User: The target is oxalate decarboxylase OxdD from Bacillota.

Target sequence: MKTERVENMCGGEGHVIIKHILGETELNGKCGLYAEVTLEPGCTLGYHEHHGESETYYILSGEGMYDDNGNSRAVKAGDVTYTPDNCGHGLLNTGLEDLVFMALIIKE

Starting nanobody, numbered sequentially like the target: QVQLVESGGGSVQAGGSLRLSCAASGYYSSIYSIAWFRQAPGKGDERVAVIFIELGVGNYADSVKGRFTISQDNAKNTVYLQMNSLKPEDTALYYCASMNRGSKTANYDNWGQGTQVTVSS

In silico complex, binder last:
Amino acid sequence: MKTERVENMCGGEGHVIIKHILGETELNGKCGLYAEVTLEPGCTLGYHEHHGESETYYILSGEGMYDDNGNSRAVKAGDVTYTPDNCGHGLLNTGLEDLVFMALIIKE
Amino acid sequence: QVQLVESGGGSVQAGGSLRLSCAASGYYSSIYSIAWFRQAPGKGDERVAVIFIELGVGNYADSVKGRFTISQDNAKNTVYLQMNSLKPEDTALYYCASMNRGSKTANYDNWGQGTQVTVSS
């Protein structure tokens, strides 16, 4: 498994730590991503749109402010978010601990 | 460069209230968030509250949730920490720190010197 650190991801603050559960071979052109993602406190996965795909977050721990297609709401451990094709989202760790979630991109 | 100066500390009886101020000078518009920390005797530093300036969103450590309120007055470049229902275990040096916009590391760039809060039984 590969772990990468992306600074200012999608124009967000700080960095995003991405632990890829599956590589390109295993994703087999069916999914764009299956990863465990960590936002340290104050870090943001910047707002971005999906085209030709959808993305699901499953929050494992921590809490944050989720931008759901322009509408903000709080998220916490156990919550699931879904961003359909041609919609956008972003996530800010508003908590004092790491915000950890699974990210899955399904291609259409 | 941002400079931070705390004020409002002092001595108070248990159950009392204090309001701390964190006055920022310099490029206030460059600040992404301001947090309050405390250092109690015999303990490590604890981040007790944070506010994200542009969003106006705040959050708190469990130890102070429901008792402390962080707020901002952007006209005065100041963040406040309203501390209610104070307990002796809240005794600490309280200081604020700021994180600049565009940070790659999400680390605090500027630190105040602190203001002492003492809560007696």

Expert: All structures and changes in binding here are computed, not measured.

User: In the first round, the nanobody gets N to M at position 59 and G to F at position 102. Does it bind more or less avidly?

Expert: Far less avidly, the prediction suggests, with no reliable pose, so the starting design remains the reference. N59 in CDR2 hydrogen-bonds to the target's E63 and T94 backbone, which methionine is ill-equipped to do. G102 in CDR3 bonds through its backbone to the target's E13, where a ring may not fit.

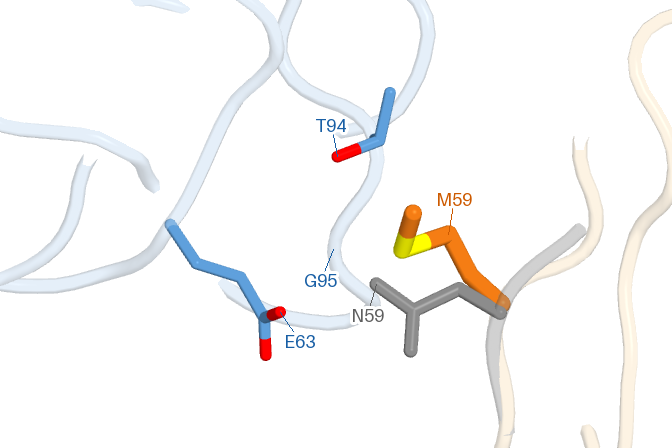
N to M at position 59 near the target's E63, T94 and G95, with the old side chain gray, the new orange and target residues blue. Dashes in these pictures mark polar contacts in a single prediction; a bond that most other predictions lack is treated as absent in the text.

User: Estimate whether G to V at position 102 with A to F at position 106 improves, impairs or maintains binding.

Expert: It likely impairs it severely, and the placement becomes uncertain. Branched valine could distort the backbone that bonds to the target's E13. A106, also in CDR3, only grazes the target's G14, P41 and C43, and either enlargement could be responsible.

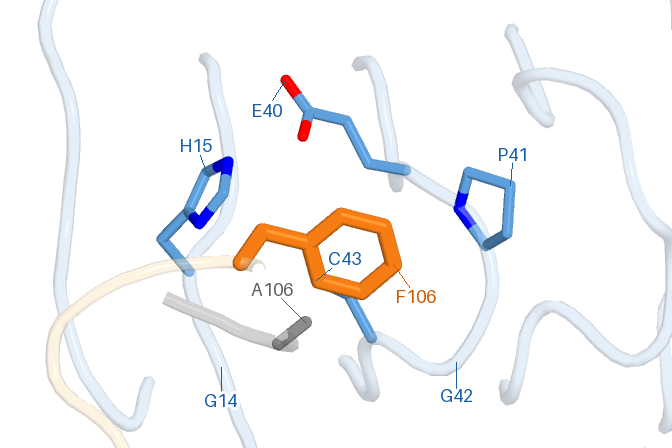
A to F at position 106, with the target's G14, P41 and C43.

User: Do M to Q at position 99 and A to G at position 106 leave binding unchanged?

Expert: No, predicted binding goes up, and this becomes the reference. Neither residue at CDR3 position 99 holds a steady contact, and G106 just brushes the target's P41. The nanobody's framework R47 gains a hydrogen bond to the target's T94 backbone, and its V57 now meets the target's L92, while its S103 loses its hydrogen bonds. These contacts don't clearly explain the gain.

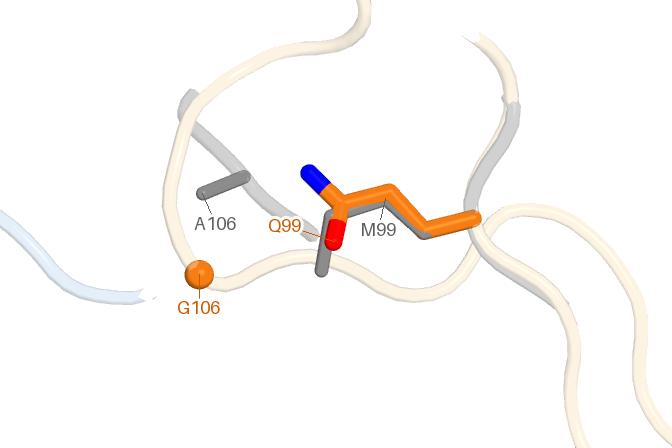
M to Q at position 99 and A to G at position 106, with no target residue close enough to draw.

User: Is binding enhanced by F to R at position 52 with R to L at position 101?

Expert: No, it is predicted to be greatly diminished, with no dependable pose. F52 in CDR2 rests against the target's G42, L92 and T94, a largely nonpolar patch that probably suits a charge poorly. R101 in CDR3 only skims the target's E13.

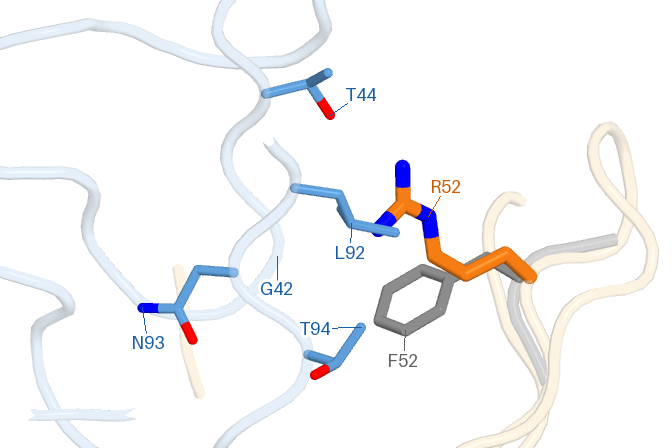
F to R at position 52, with the target's G42, L92 and T94.

User: Is F to Y at position 52, G to M at position 102 and S to N at position 103 an upgrade over the reference?

Expert: No, it's a steep predicted downgrade, and no convincing complex forms. Tyrosine keeps the ring but brings a hydroxyl toward the target's L92 patch, while methionine may crowd the approach to its E13. S103 hardly engages the target in the reference. The effects can't be separated.

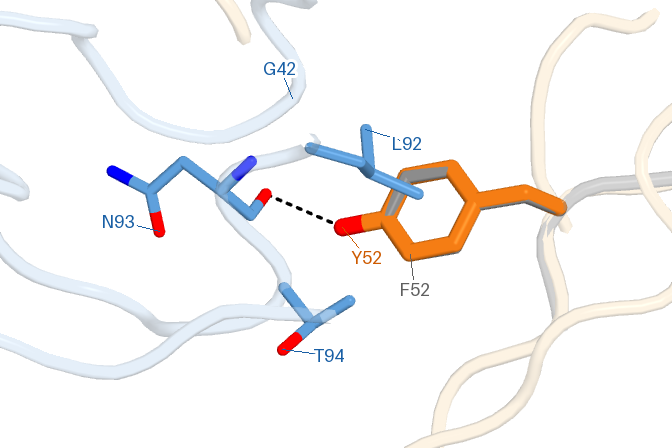
F to Y at position 52, beside the target's G42, L92 and T94.

User: After F to H at position 52 and S to E at position 103, is binding more or less avid?

Expert: Much less avid, it seems, and the modelled pose is unreliable. Histidine is smaller and more polar than the phenylalanine covering the target's L92, and glutamate could bring a repelling charge near the target's E13.

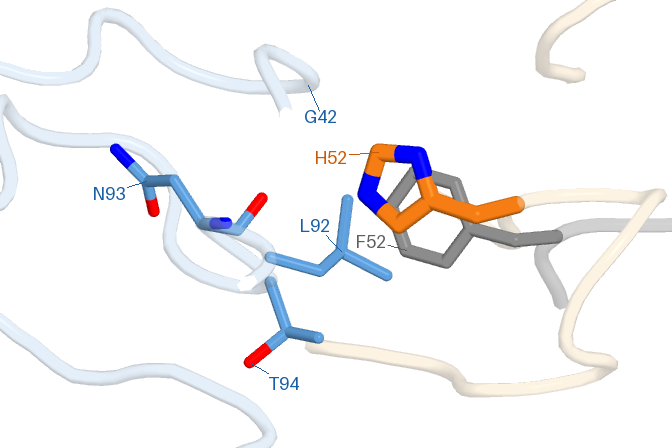
F to H at position 52, near the target's G42, L92 and T94.

User: Estimate the effect of Y to F at position 32 with F to L at position 52.

Expert: They likely impair binding heavily, leaving no trustworthy pose. Y32 in CDR1 lies against the target's E13 and G42 and hydrogen-bonds to its T44 and G42 backbone. Phenylalanine lacks the hydroxyl for those bonds, though that needn't be the cause: leucine at 52 also gives up a flat packing face.

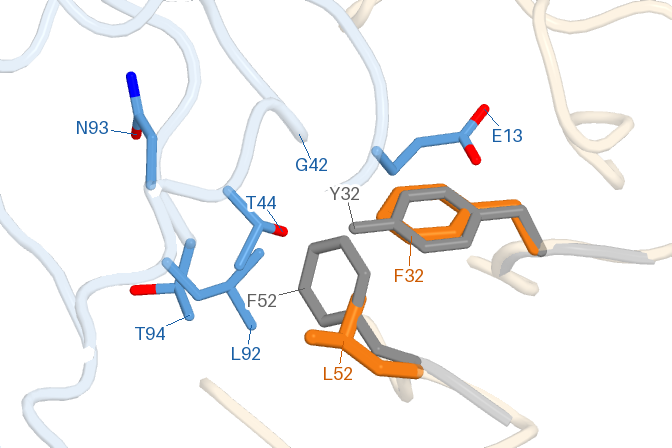
Y to F at position 32 and F to L at position 52, with the target's E13, G42, T44 and L92.

User: Do Y to N at position 32, V to Y at position 57 and R to Y at position 101 leave binding unchanged?

Expert: No, computed binding goes down sharply, and the nanobody finds no clear position. Asparagine may be too short to replace the ring against the target's E13. V57 in CDR2 nestles against the target's M65 and L92, where tyrosine could be too bulky. Position 101 has little contact to lose.

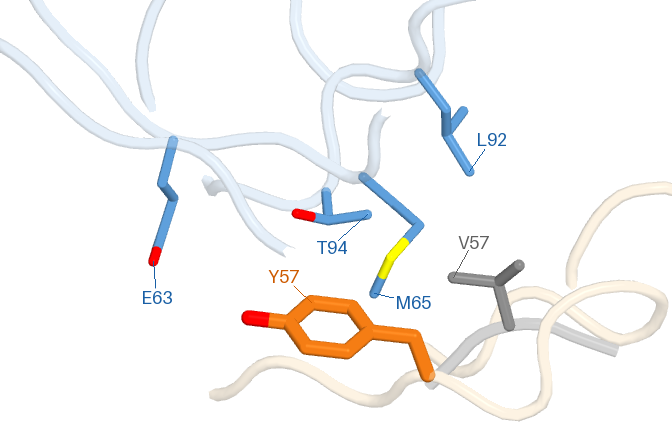
V to Y at position 57, with the target's M65 and L92.

User: Is binding enhanced by Y to M at position 32, V to L at position 57 and N to T at position 59?

Expert: No, the prediction has it strongly diminished, without a credible pose. Methionine removes the ring at 32, leucine reshapes the contact with the target's M65, and threonine may not reach the target's E63 as asparagine does.

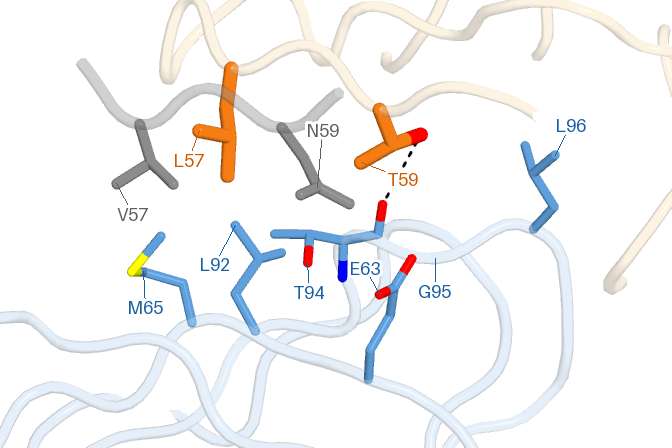
V to L at position 57 and N to T at position 59, near the target's E63, M65 and T94.

User: Is F to H at position 52 with T to R at position 105 an upgrade?

Expert: No, it's a large predicted downgrade, with the placement in doubt. T105 in CDR3 sits against the target's E40, so arginine looks complementary, but no salt bridge can be established. Histidine at 52 now features in losses with different partners, which casts suspicion on it.

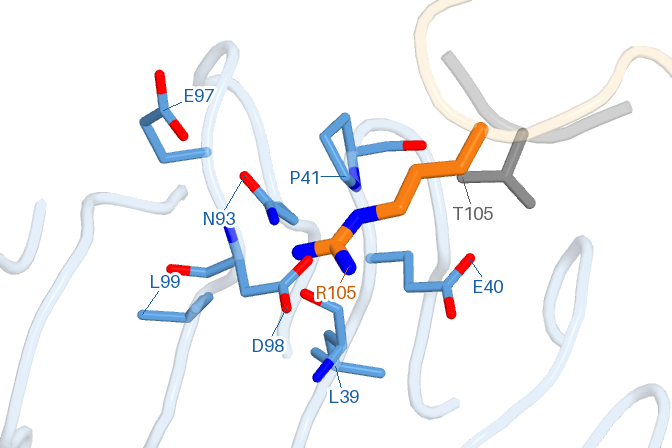
T to R at position 105, with the target's E40 and P41.

User: After V to S at position 57 and G to A at position 102, does the nanobody bind more or less avidly?

Expert: Far less avidly, by prediction, and no firm pose emerges. Serine takes away nonpolar contact with the target's M65 and L92. Alanine adds only a methyl, but may restrict the backbone that bonds to the target's E13.

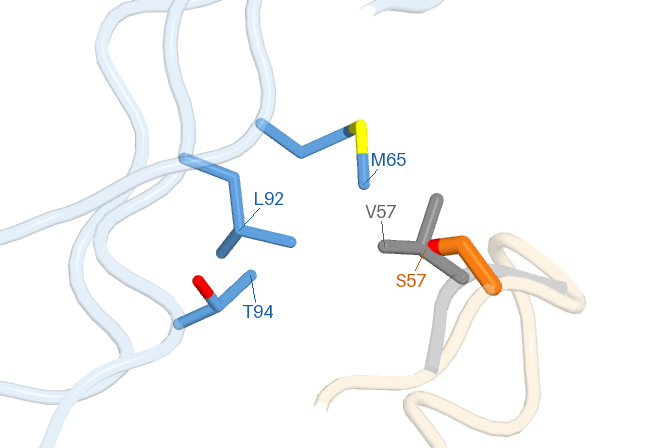
V to S at position 57, beside the target's M65, L92 and T94.

User: Estimate what L to K at position 55, T to S at position 105 and G to R at position 106 do to binding.

Expert: They likely impair it greatly, and the complex is poorly defined. L55 in CDR2 leans on the target's L92, an unpromising partner for lysine. Serine trims the contact with the target's E40, and arginine adds bulk and charge near its P41.

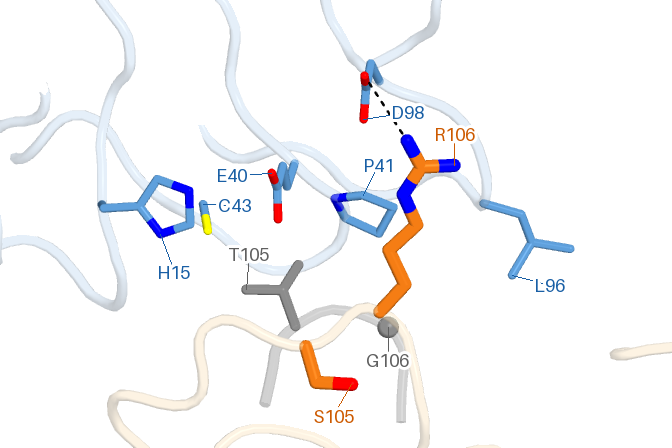
T to S at position 105 and G to R at position 106, with the target's E40, P41 and C43.

User: Do Y to H at position 32, L to F at position 55 and G to D at position 102 leave binding unchanged?

Expert: No, predicted binding goes down, though the pose holds. H32 keeps the contact with the target's E13 and the bond to its G42 backbone, but not the bond to its T44. F55 still meets the target's L92, while the nanobody's V57 no longer does. D102 preserves the backbone bond to the target's E13 but puts two negative charges close together, a plausible cost.

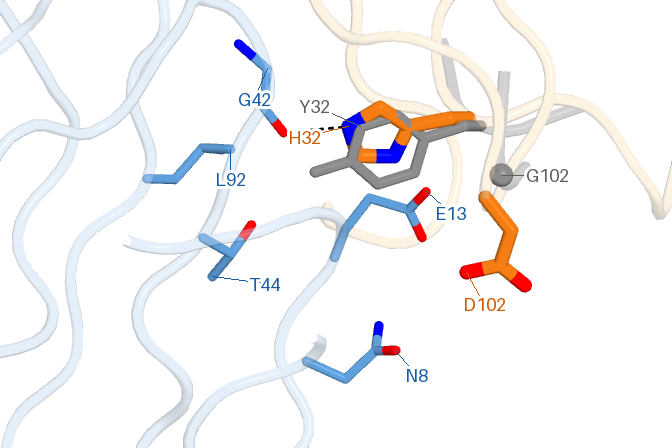
Y to H at position 32 and G to D at position 102, with the target's E13, G42 and T44.

User: Is binding enhanced by L to F at position 55 with G to L at position 106?

Expert: No, it is essentially unaltered in the prediction, so the reference stays. F55 takes over leucine's contact with the target's L92, and L106 gains packing against its G42 and C43. The nanobody's V57 again loses the target's L92, perhaps offsetting that. Both positions seem to tolerate some extra nonpolar bulk.

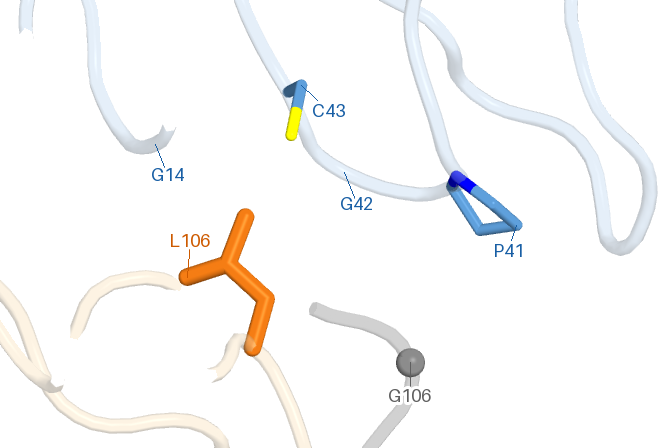
G to L at position 106, with the target's P41, G42 and C43.

User: Is E to K at position 54 with N to L at position 100 an upgrade?

Expert: No, it's a major predicted downgrade, with no secure pose. Neither E54 in CDR2 nor N100 in CDR3 steadily touches the target, so contacts don't explain it. They may help shape their loops.

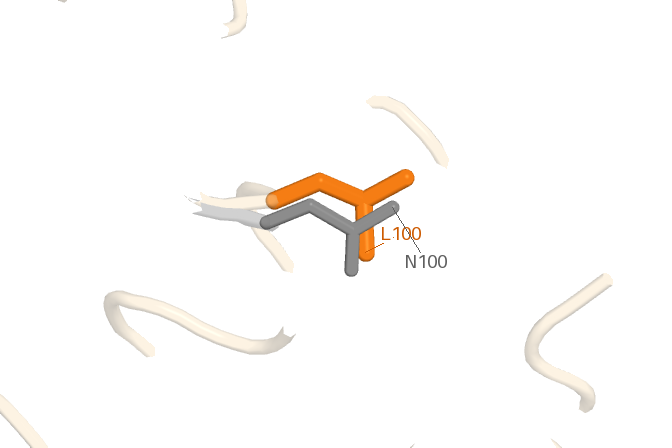
N to L at position 100, with no target residue near enough to show.

User: After Y to F at position 32 and S to G at position 103, is binding more or less avid?

Expert: More avid, the prediction suggests, making this the reference. F32 gives up tyrosine's hydrogen bonds but lies against the target's E13 and L92. G103 makes backbone bonds to the target's N8 and G14, which serine had lost, and the nanobody's Q99 bonds to the target's G42 backbone. Neither edit can take sole credit, but the tyrosine hydroxyl appears dispensable, which points to leucine at 52 in the earlier loss with F32.

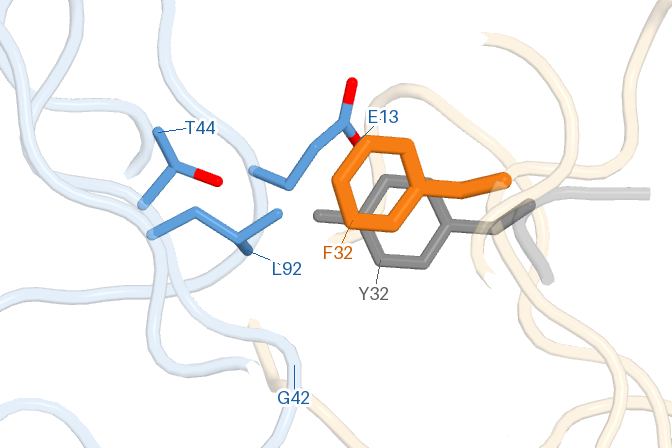
Y to F at position 32, near the target's E13, G42, T44 and L92.

User: Estimate the effect of F to H at position 32, G to S at position 103 and G to A at position 106.

Expert: They likely improve binding, and this is now the reference. H32 stays against the target's E13 and restores the bond to its G42 backbone, offering both a ring and a donor. S103 keeps glycine's backbone bonds, and A106 settles against the target's E40. The nanobody's Q99 switches to the target's P41 backbone, and its K104 loses a salt bridge to the target's E7. The gain belongs to the combination.

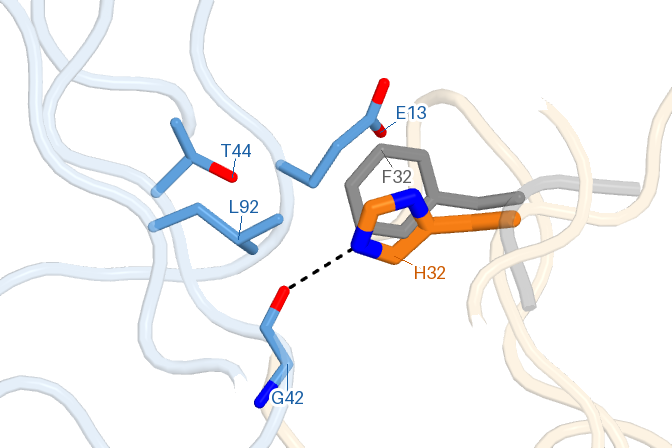
F to H at position 32, with the target's E13, G42, T44 and L92.

User: Do K to R at position 104 and T to I at position 105 leave binding unchanged?

Expert: No, computed binding drops a long way. K104 in CDR3 lies against the target's E7 and bonds through its backbone to the target's R5. Arginine loses both contacts and brings its charge close to that R5, suggesting repulsion. I105 makes no lasting contact, and the nanobody's Q99 loses its bond to the target's P41.

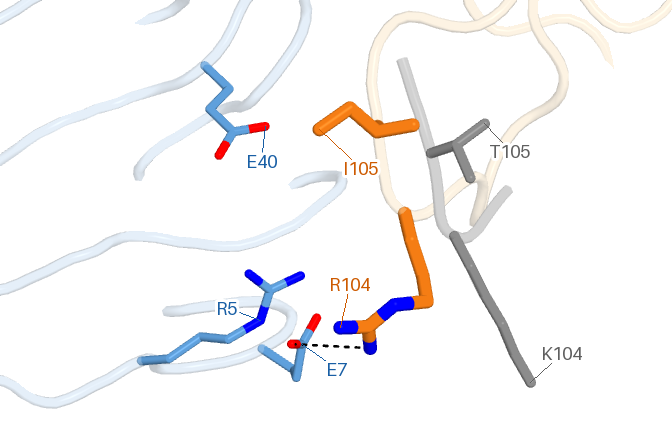
K to R at position 104 and T to I at position 105, with the target's R5, E7 and E40.

User: Is binding enhanced by H to D at position 32, R to Y at position 101 and K to Y at position 104?

Expert: No, it is expected to be sharply diminished, with no believable pose. Aspartate replaces the ring with a negative charge beside the target's E13, while the tyrosines remove positive charges near its E13 and E7. A poorer charge match is a reasonable inference.

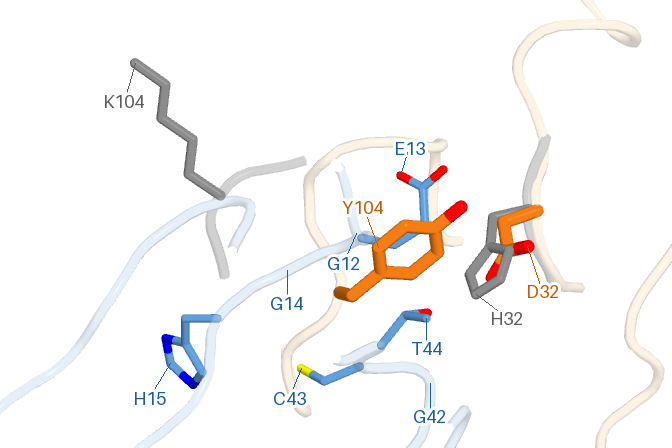
H to D at position 32 and K to Y at position 104, with the target's E13, H15 and G42.

User: Which design comes out best, and what does this target want?

Expert: The best is the current reference: QVQLVESGGGSVQAGGSLRLSCAASGYYSSIHSIAWFRQAPGKGDERVAVIFIELGVGNYADSVKGRFTISQDNAKNTVYLQMNSLKPEDTALYYCASQNRGSKTANYDNWGQGTQVTVSS

It has a confidently modelled interface and far better predicted binding than the start, yet differs only by Y to H at position 32 and M to Q at position 99.

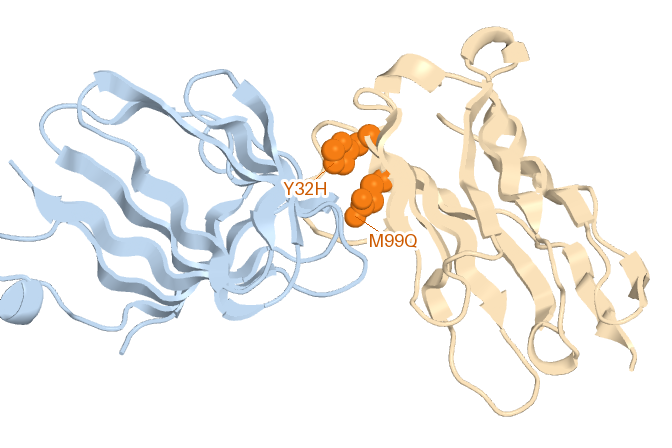
The final complex, with the target pale blue, the nanobody pale orange and side chains that differ from the start as orange spheres.

The predictions favor a ring at nanobody position 32 against the target's E13, with histidine also bonding to the target's G42 backbone. They favor phenylalanine at 52 over the target's G42, L92 and T94, nonpolar residues at 55 and 57, and asparagine at 59 for hydrogen bonds to the target's E63 and T94. Framework R47 rests against the target's P41 and L96.

In CDR3, they favor glutamine at 99 for the target's P41 backbone, glycine at 102 and serine or glycine at 103 for backbone bonds to the target's E13, N8 and G14, and lysine at 104 beside its E7. Alanine suits 106, though leucine is tolerated.

They disfavor replacing the nanobody's F52 or G102, putting acids near the target's E13 or arginine near its R5, and placing charges against its L92. Since every round combines edits, each single-position preference remains an inference.